# Fitting a nanobody to a ParE-like toxin

A hydrophobic patch bordered by positive charge asks two things of a binder: nonpolar side chains that fit the patch, and polar groups that suit its rim. That is the problem posed by this site on a ParE-like toxin domain-containing protein from Vibrionaceae.

Target sequence: MGKHLSIKIGNLPRTFKKSLSGMPPEIAKKARNITQQIASGTPTGEFEAKRLTINRKVLSFKIGSRYRMLMAETPNGIEPWMCCSHEDYNKIYMRISTS

Starting nanobody: QVQLVETGGGLVQPGGSLRLSCTASGFTFFFYGMNWVRQAPGKGLEWLSGIESNDDDTYYADSVKGRFTISRDNAKNTLYLQMNSLQPDDTAVYFCAKNAFVADSEPGDLSGLAYWGQGTQVTVSS

Modelled complex:
């Protein structure tokens, strides 16, 4: 869990930013804040990140009670993937496979 | 090691159809946006289509909109391109290409692509 964010904070991936625009503003703000802190060196464990049992390369962060942010662990480090509602998370969880 | 292997190319008459496949290995397929790019004889690379790491978002170059359809099957680690209404100007080598970073899919930006297949030849002639 001590891996660093592999991208610069000013260059968040386009698709990740798009997922934030679909969230309530307070949720998007919290997700950006967590991402910025991780990019600055804060360990993911300080945000209680959990690896998914169905795919240990996916890290999940609770954002309030109804939202999650997902990050991917790759050979390059930890990369932001998406922010989603609890309902969307359940659909995504069903699609995630171990490879 | 990342591997991308394109199949499905061949000779087809004008107005015909082909379906290309790209089988991926060596990385977590569903994390990445995927793309199709072609190179016609004597020409540079032309980005054709991309699909984001979520399957709902697709993009197309104007030259292929309405004729080509990109899709993916994450369970099979496979990317597809359905090509309809093919014309002689579609003759090219077709490559699949992986985005360098998770969730990074700037449509039409070849500089964001990290790994390429060897390509499959599509020839459209009467």

Numbering runs sequentially along each chain, without an antibody scheme. All structures and mutation effects here come from computation, and none from experiment.

At the start, the binder's CDR1 loop places F30 against target W81 and I96, and F31 against target K57, V58, A72 and W81. In CDR2, E52 and D57 form salt bridges with target R14 and K18, respectively. CDR3 meets target W81 through V102 and A103, and target R14 through E106 and P107. Each candidate carries binder mutations made on the incumbent, the best design so far, and is compared with it.

## F to Y at 30, F to W at 101, S to T at 105

Changing F to Y at position 30, F to W at position 101 and S to T at position 105 is predicted to be severely damaging. Beforehand, F30 rests on target W81 and I96, F101 meets target E79, and S105 grazes target R14 and T15. Each replacement is larger, so crowding is possible, but the candidate cannot be placed reliably and no single mutation can be blamed.

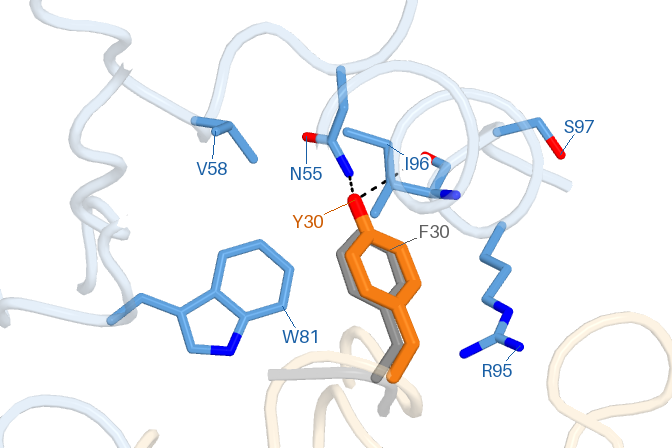
F to Y at position 30 near target W81 and I96, with the old side chain gray, the new one orange and target residues blue. Dashes in these pictures mark polar contacts in a single prediction; the description keeps to bonds found in a majority of the models.

## F to I at 30

With F to I at position 30, the modelled interface improves greatly. Isoleucine covers target W81 and I96, as phenylalanine does. Meanwhile, CDR3 gains hydrogen bonds from A103, D104 and S105 to target F16, R14 and T15, respectively. A compact, branched side chain may let the whole nanobody settle better while keeping the patch covered. This candidate becomes the incumbent.

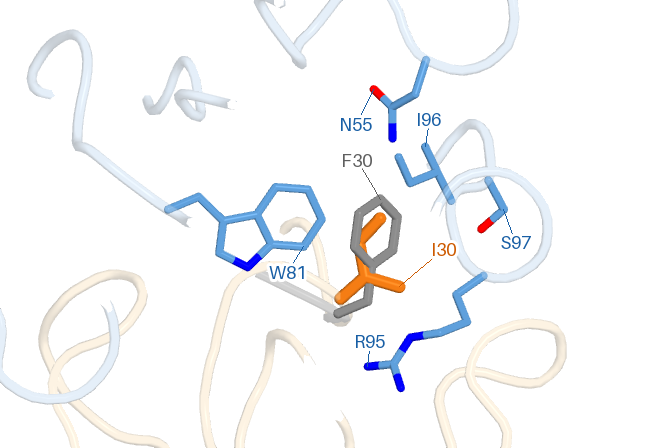
F to I at position 30, beside target W81 and I96.

## N to I at 54, D to N at 104, S to N at 105

Together, N to I at position 54, D to N at position 104 and S to N at position 105 are expected to hurt badly. In CDR2, I54 keeps target M82 and reaches W81 and R95 too. However, positions 104 and 105 give up their hydrogen bonds around target R14, and binder S53 loses its bond to target W81. These polar losses may outweigh the added packing.

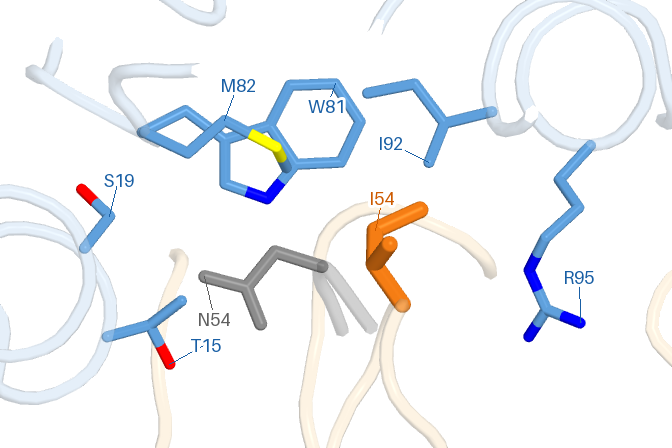
N to I at position 54, near target W81, M82 and R95.

## N to I at 54, D to G at 56, D to N at 104

The combination of N to I at position 54, D to G at position 56 and D to N at position 104 is predicted to diminish binding. I54 lies against target W81, I92 and R95, and binder D55 takes over the salt bridge to R95 from D56. But N104 loses its hold on target P13 and R14, and neighbouring hydrogen bonds disappear, suggesting that the cost lies in CDR3.

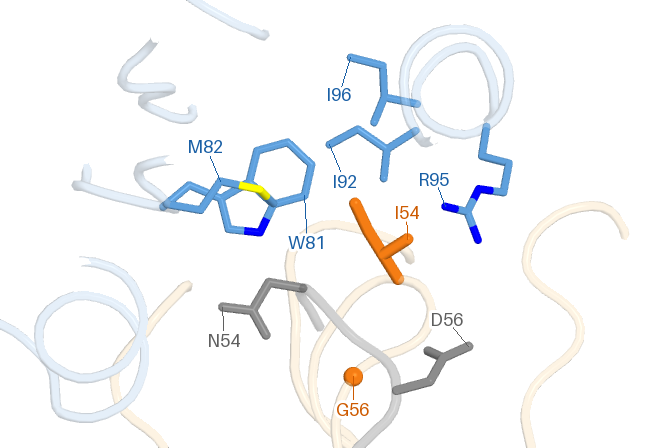
N to I at position 54 and D to G at position 56 near target W81 and R95, with the old binder overlaid on the new pose.

## D to N at 104

On its own, D to N at position 104 is predicted to be damaging. Aspartate touches target P13 and hydrogen-bonds to the R14 backbone, whereas asparagine leans on target T15. Binder A103 also loses contact with target F16. Since the side chains are similar in size, the missing negative charge is a plausible cause.

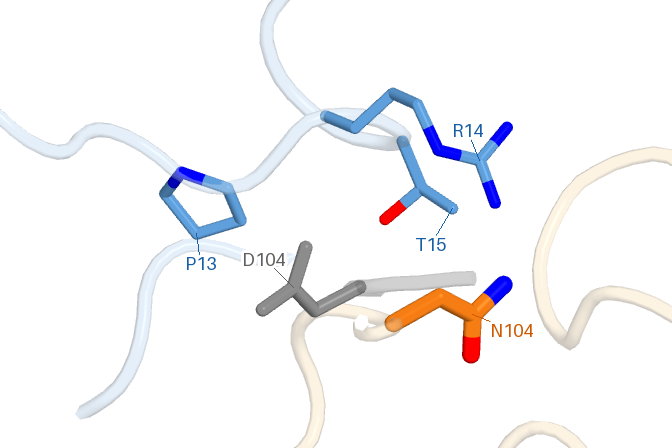
D to N at position 104, beside target P13, R14 and T15.

## F to D at 31

The modelled interface deteriorates sharply with F to D at position 31. The original ring nestles among target K57, V58, A72 and W81, and without it no dependable binding arrangement emerges. Aspartate probably fails because it fills little of this largely nonpolar space and is costly to remove from water.

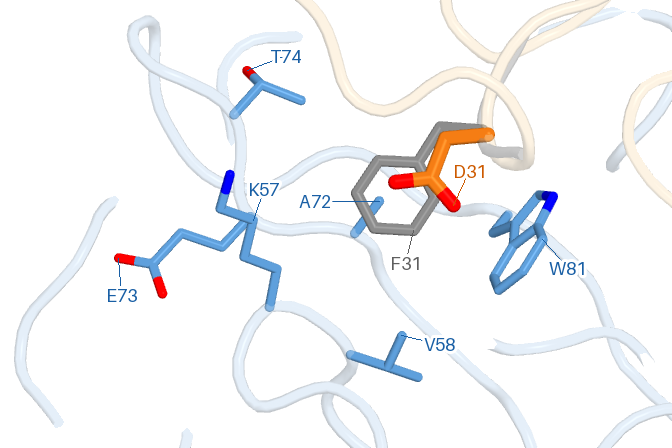
F to D at position 31, overlaid on the earlier design's pose, among target K57, V58, A72 and W81.

## F to K at 101, S to N at 105, E to S at 106

Mutating F to K at position 101, S to N at position 105 and E to S at position 106 is predicted to boost binding. Where F101 only brushes target E79, K101 hydrogen-bonds to the backbone of target N11. N105 adds packing against target R14 and bonds to target T15 through its side chain. S106 surrenders the salt bridge to R14. The gains apparently exceed that loss, though individual contributions are unresolved. All three mutations join I30 in the incumbent.

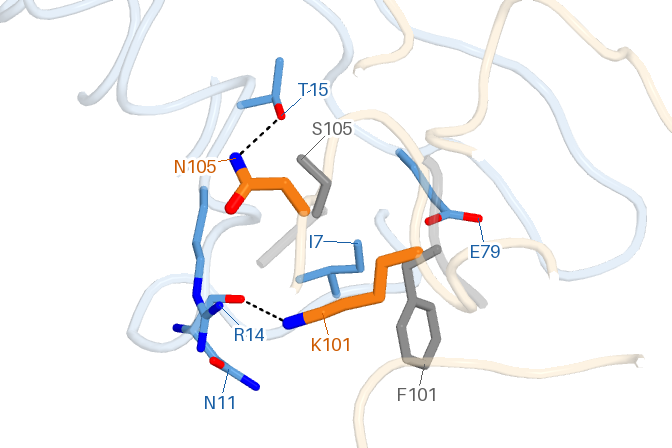
S to N at position 105 and F to K at position 101, with target N11, R14, T15 and E79.

## D to N at 104, alongside K101 and N105

In this incumbent, D to N at position 104 is expected to hurt greatly. Asparagine retains the contacts with target P13 and the R14 backbone, so local contacts do not explain the result. Elsewhere, despite some gains, binder T28, K101 and A103 lose contacts with target K57, N11 and F16, respectively. Charge near target R14 may matter even when the hydrogen bond survives.

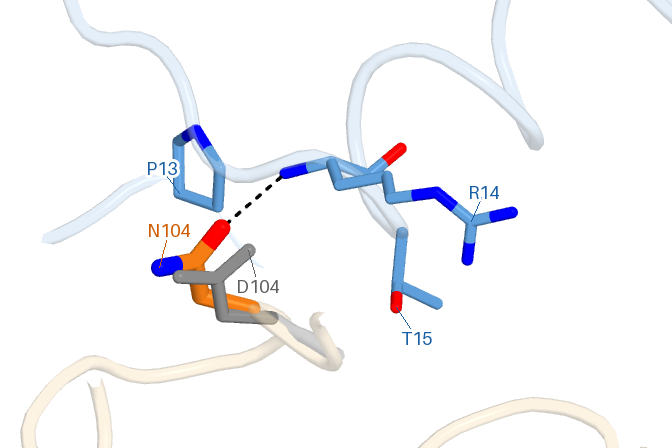
D to N at position 104, with target P13, R14 and T15.

## D to G at 56, P to E at 107

Pairing D to G at position 56 with P to E at position 107 is predicted to be tolerated, with little net change. Glycine forfeits the salt bridge to target R95, but binder N54 gains a hydrogen bond to that arginine, perhaps compensating. Position 107 only skims target R14 with either residue. The incumbent stays.

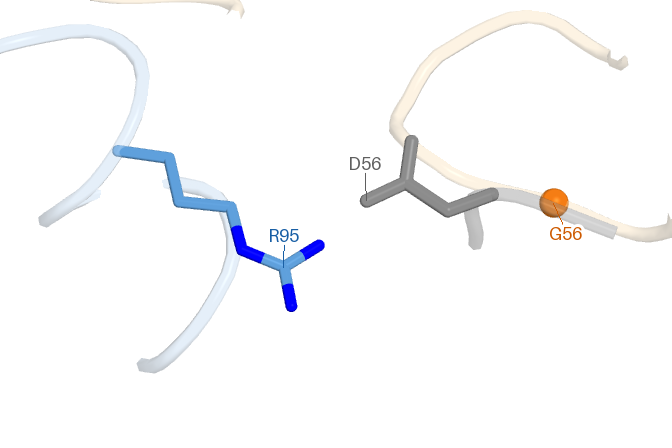
D to G at position 56, beside target R95.

## G to A at 33, D to N at 104, G to A at 112

With G to A at position 33, D to N at position 104 and G to A at position 112, the modelled interface deteriorates. Positions 33 and 112 have no lasting target contact before or after. N104 keeps its partners, but binder N105 loses its packing against target R14 and its side-chain bond to target T15. The lost charge could account for this outcome, leaving the alanines' effect unknown.

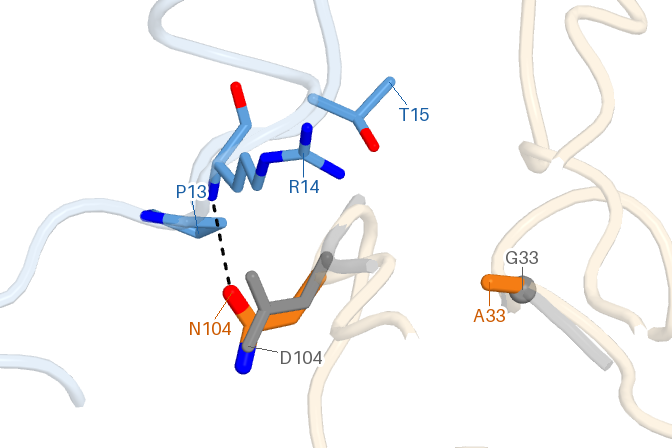
D to N at position 104 and G to A at position 33, with target P13, R14 and T15.

## G to A at 33, D to G at 56, D to N at 104

A candidate with G to A at position 33, D to G at position 56 and D to N at position 104 is predicted to diminish binding. A33 does not engage the target, G56 drops the salt bridge to target R95, and N104 preserves its contacts. Binder I30 also slips off target I96. Removing two acidic side chains may weaken attraction to the basic rim.

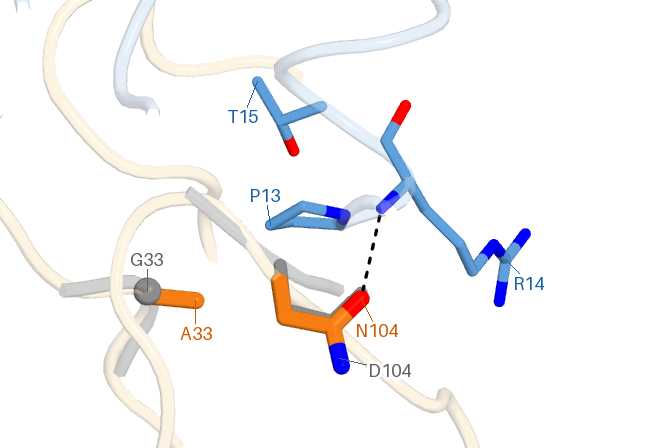
Target P13, R14 and T15, shown with D to N at position 104 and G to A at position 33.

## D to N at 104, P to E at 107

Combining D to N at position 104 with P to E at position 107 is predicted to be highly damaging. E107 turns a glancing contact with target R14 into a salt bridge, while N104 keeps its bond to the R14 backbone but leaves target P13. These contacts hardly explain so large a drop, but an acid at 107 appears to be no substitute for one at 104.

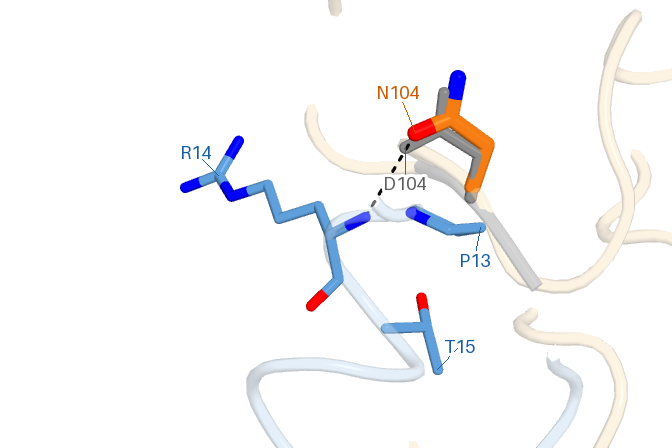
D to N at position 104, next to target P13, R14 and T15.

## E to Q at 52, N to H at 54, Y to D at 59

Changing E to Q at position 52, N to H at position 54 and Y to D at position 59 is expected to hurt severely. H54 adds target T15 and W81 to the existing M82 contact. However, neutral Q52 loses the salt bridge to target K18, and D59 lacks even tyrosine's faint contact with that lysine. The broken ion pair is a reasonable suspect, though it is not tested alone.

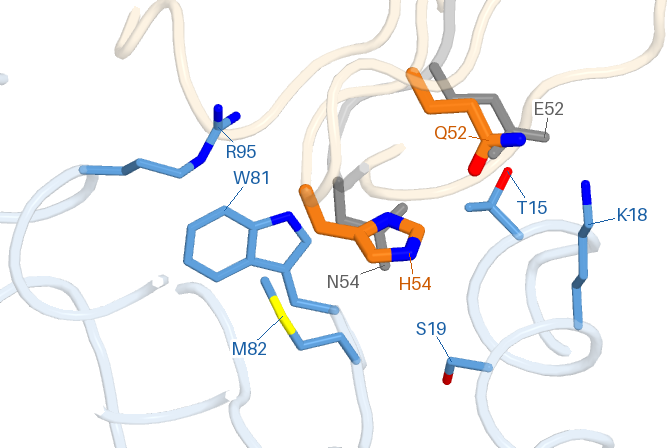
N to H at position 54 and E to Q at position 52, near target T15, K18, W81 and M82.

## S to W at 53

The mutation S to W at position 53 is predicted to be tolerated, without clear benefit. Serine sits at the edge of target T15 and W81, whereas tryptophan spreads across target W81, M82, I92, R95 and I96. Yet binder E52 and D57 lose their salt bridges to target K18, which may cancel the gain from burying more surface. The incumbent keeps serine.

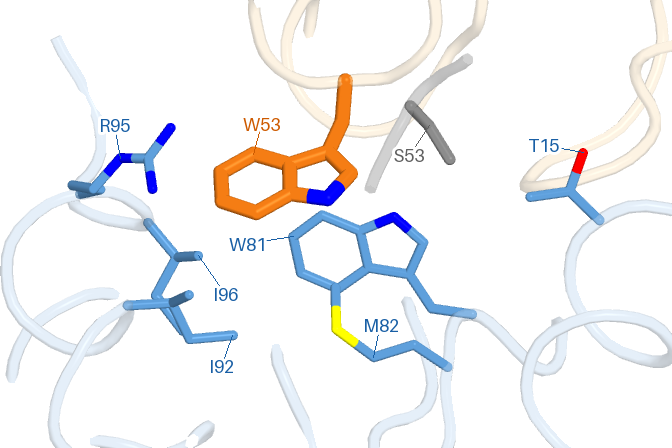
S to W at position 53, among target W81, M82, I92, R95 and I96.

## D to N at 55, P to E at 107

The modelled interface holds roughly level with D to N at position 55 and P to E at position 107. Both remain peripheral, with 55 near target R95 and now K18, and 107 near target R14, which may explain the indifference. Binder D109 gains a salt bridge to R14 without evident benefit. Neither mutation is kept.

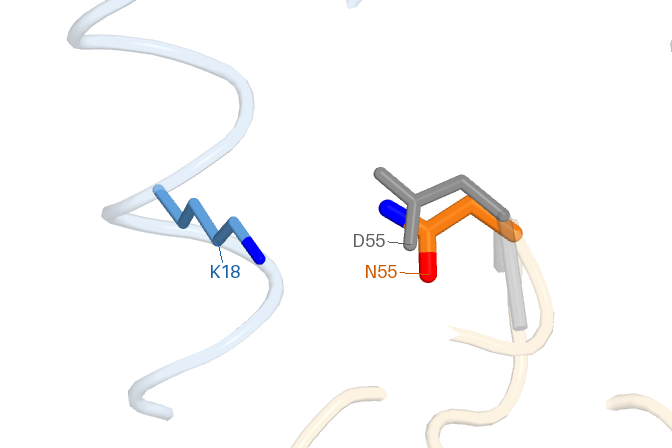
D to N at binder position 55, near target K18.

## N to I at 54, D to G at 56

Joining N to I at position 54 with D to G at position 56 is predicted to be advantageous. Position 54 trades target M82 for W81 and R95, whose ring and long aliphatic stem suit isoleucine. As the D56 salt bridge to target R95 disappears, binder D55 forms one, perhaps helped by glycine's flexibility. The same pair fares poorly alongside N104 in an earlier incumbent, showing how a useful change can be masked by its context. Both mutations are kept.

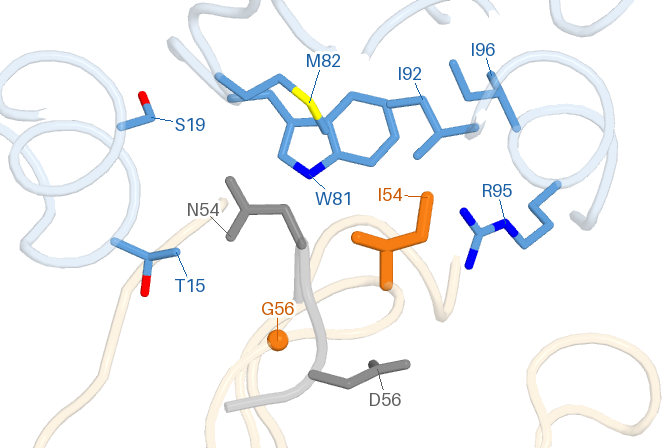
N to I at position 54 and D to G at position 56, near target W81, M82 and R95.

## The resulting design and what the target wants

This last candidate is the best overall, and its confidently modelled interface improves greatly on the start. It carries I30, I54, G56, K101, N105 and S106.

Final nanobody: QVQLVETGGGLVQPGGSLRLSCTASGFTFIFYGMNWVRQAPGKGLEWLSGIESIDGDTYYADSVKGRFTISRDNAKNTLYLQMNSLQPDDTAVYFCAKNAKVADNSPGDLSGLAYWGQGTQVTVSS

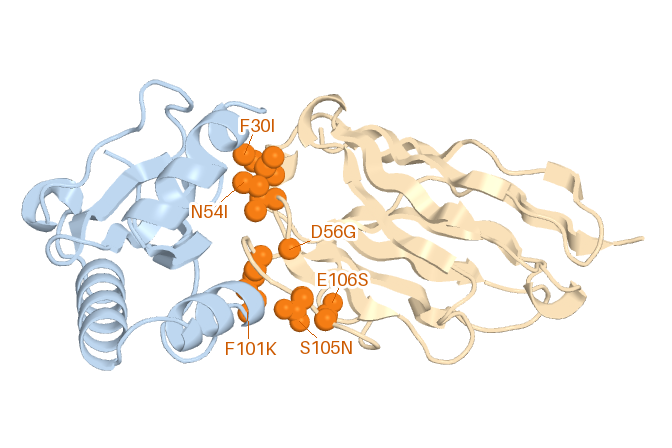
The final complex, with the target pale blue, the binder pale orange and side chains that differ from the start as orange spheres.

The predictions favor nonpolar side chains around target W81: a compact isoleucine at binder position 30, an aromatic ring at 31, and support from I54, V102 and A103. At the rim, they favor acids at 52 and 57 facing target K18, and at 55 facing target R95, with a flexible glycine at 56.

Along target residues 11 to 16, they favor hydrogen bonds from binder K101, the A103 backbone, D104 and N105. Aspartate at 104 is especially well supported, since every candidate with asparagine there is predicted to bind less well.

They argue against neutralizing 104, putting an acid at 31, or changing 52, 54 and 59 together as tried here. Extra packing or a new salt bridge is not expected to help by default, so judge each by what the rest of the interface gives up to make it.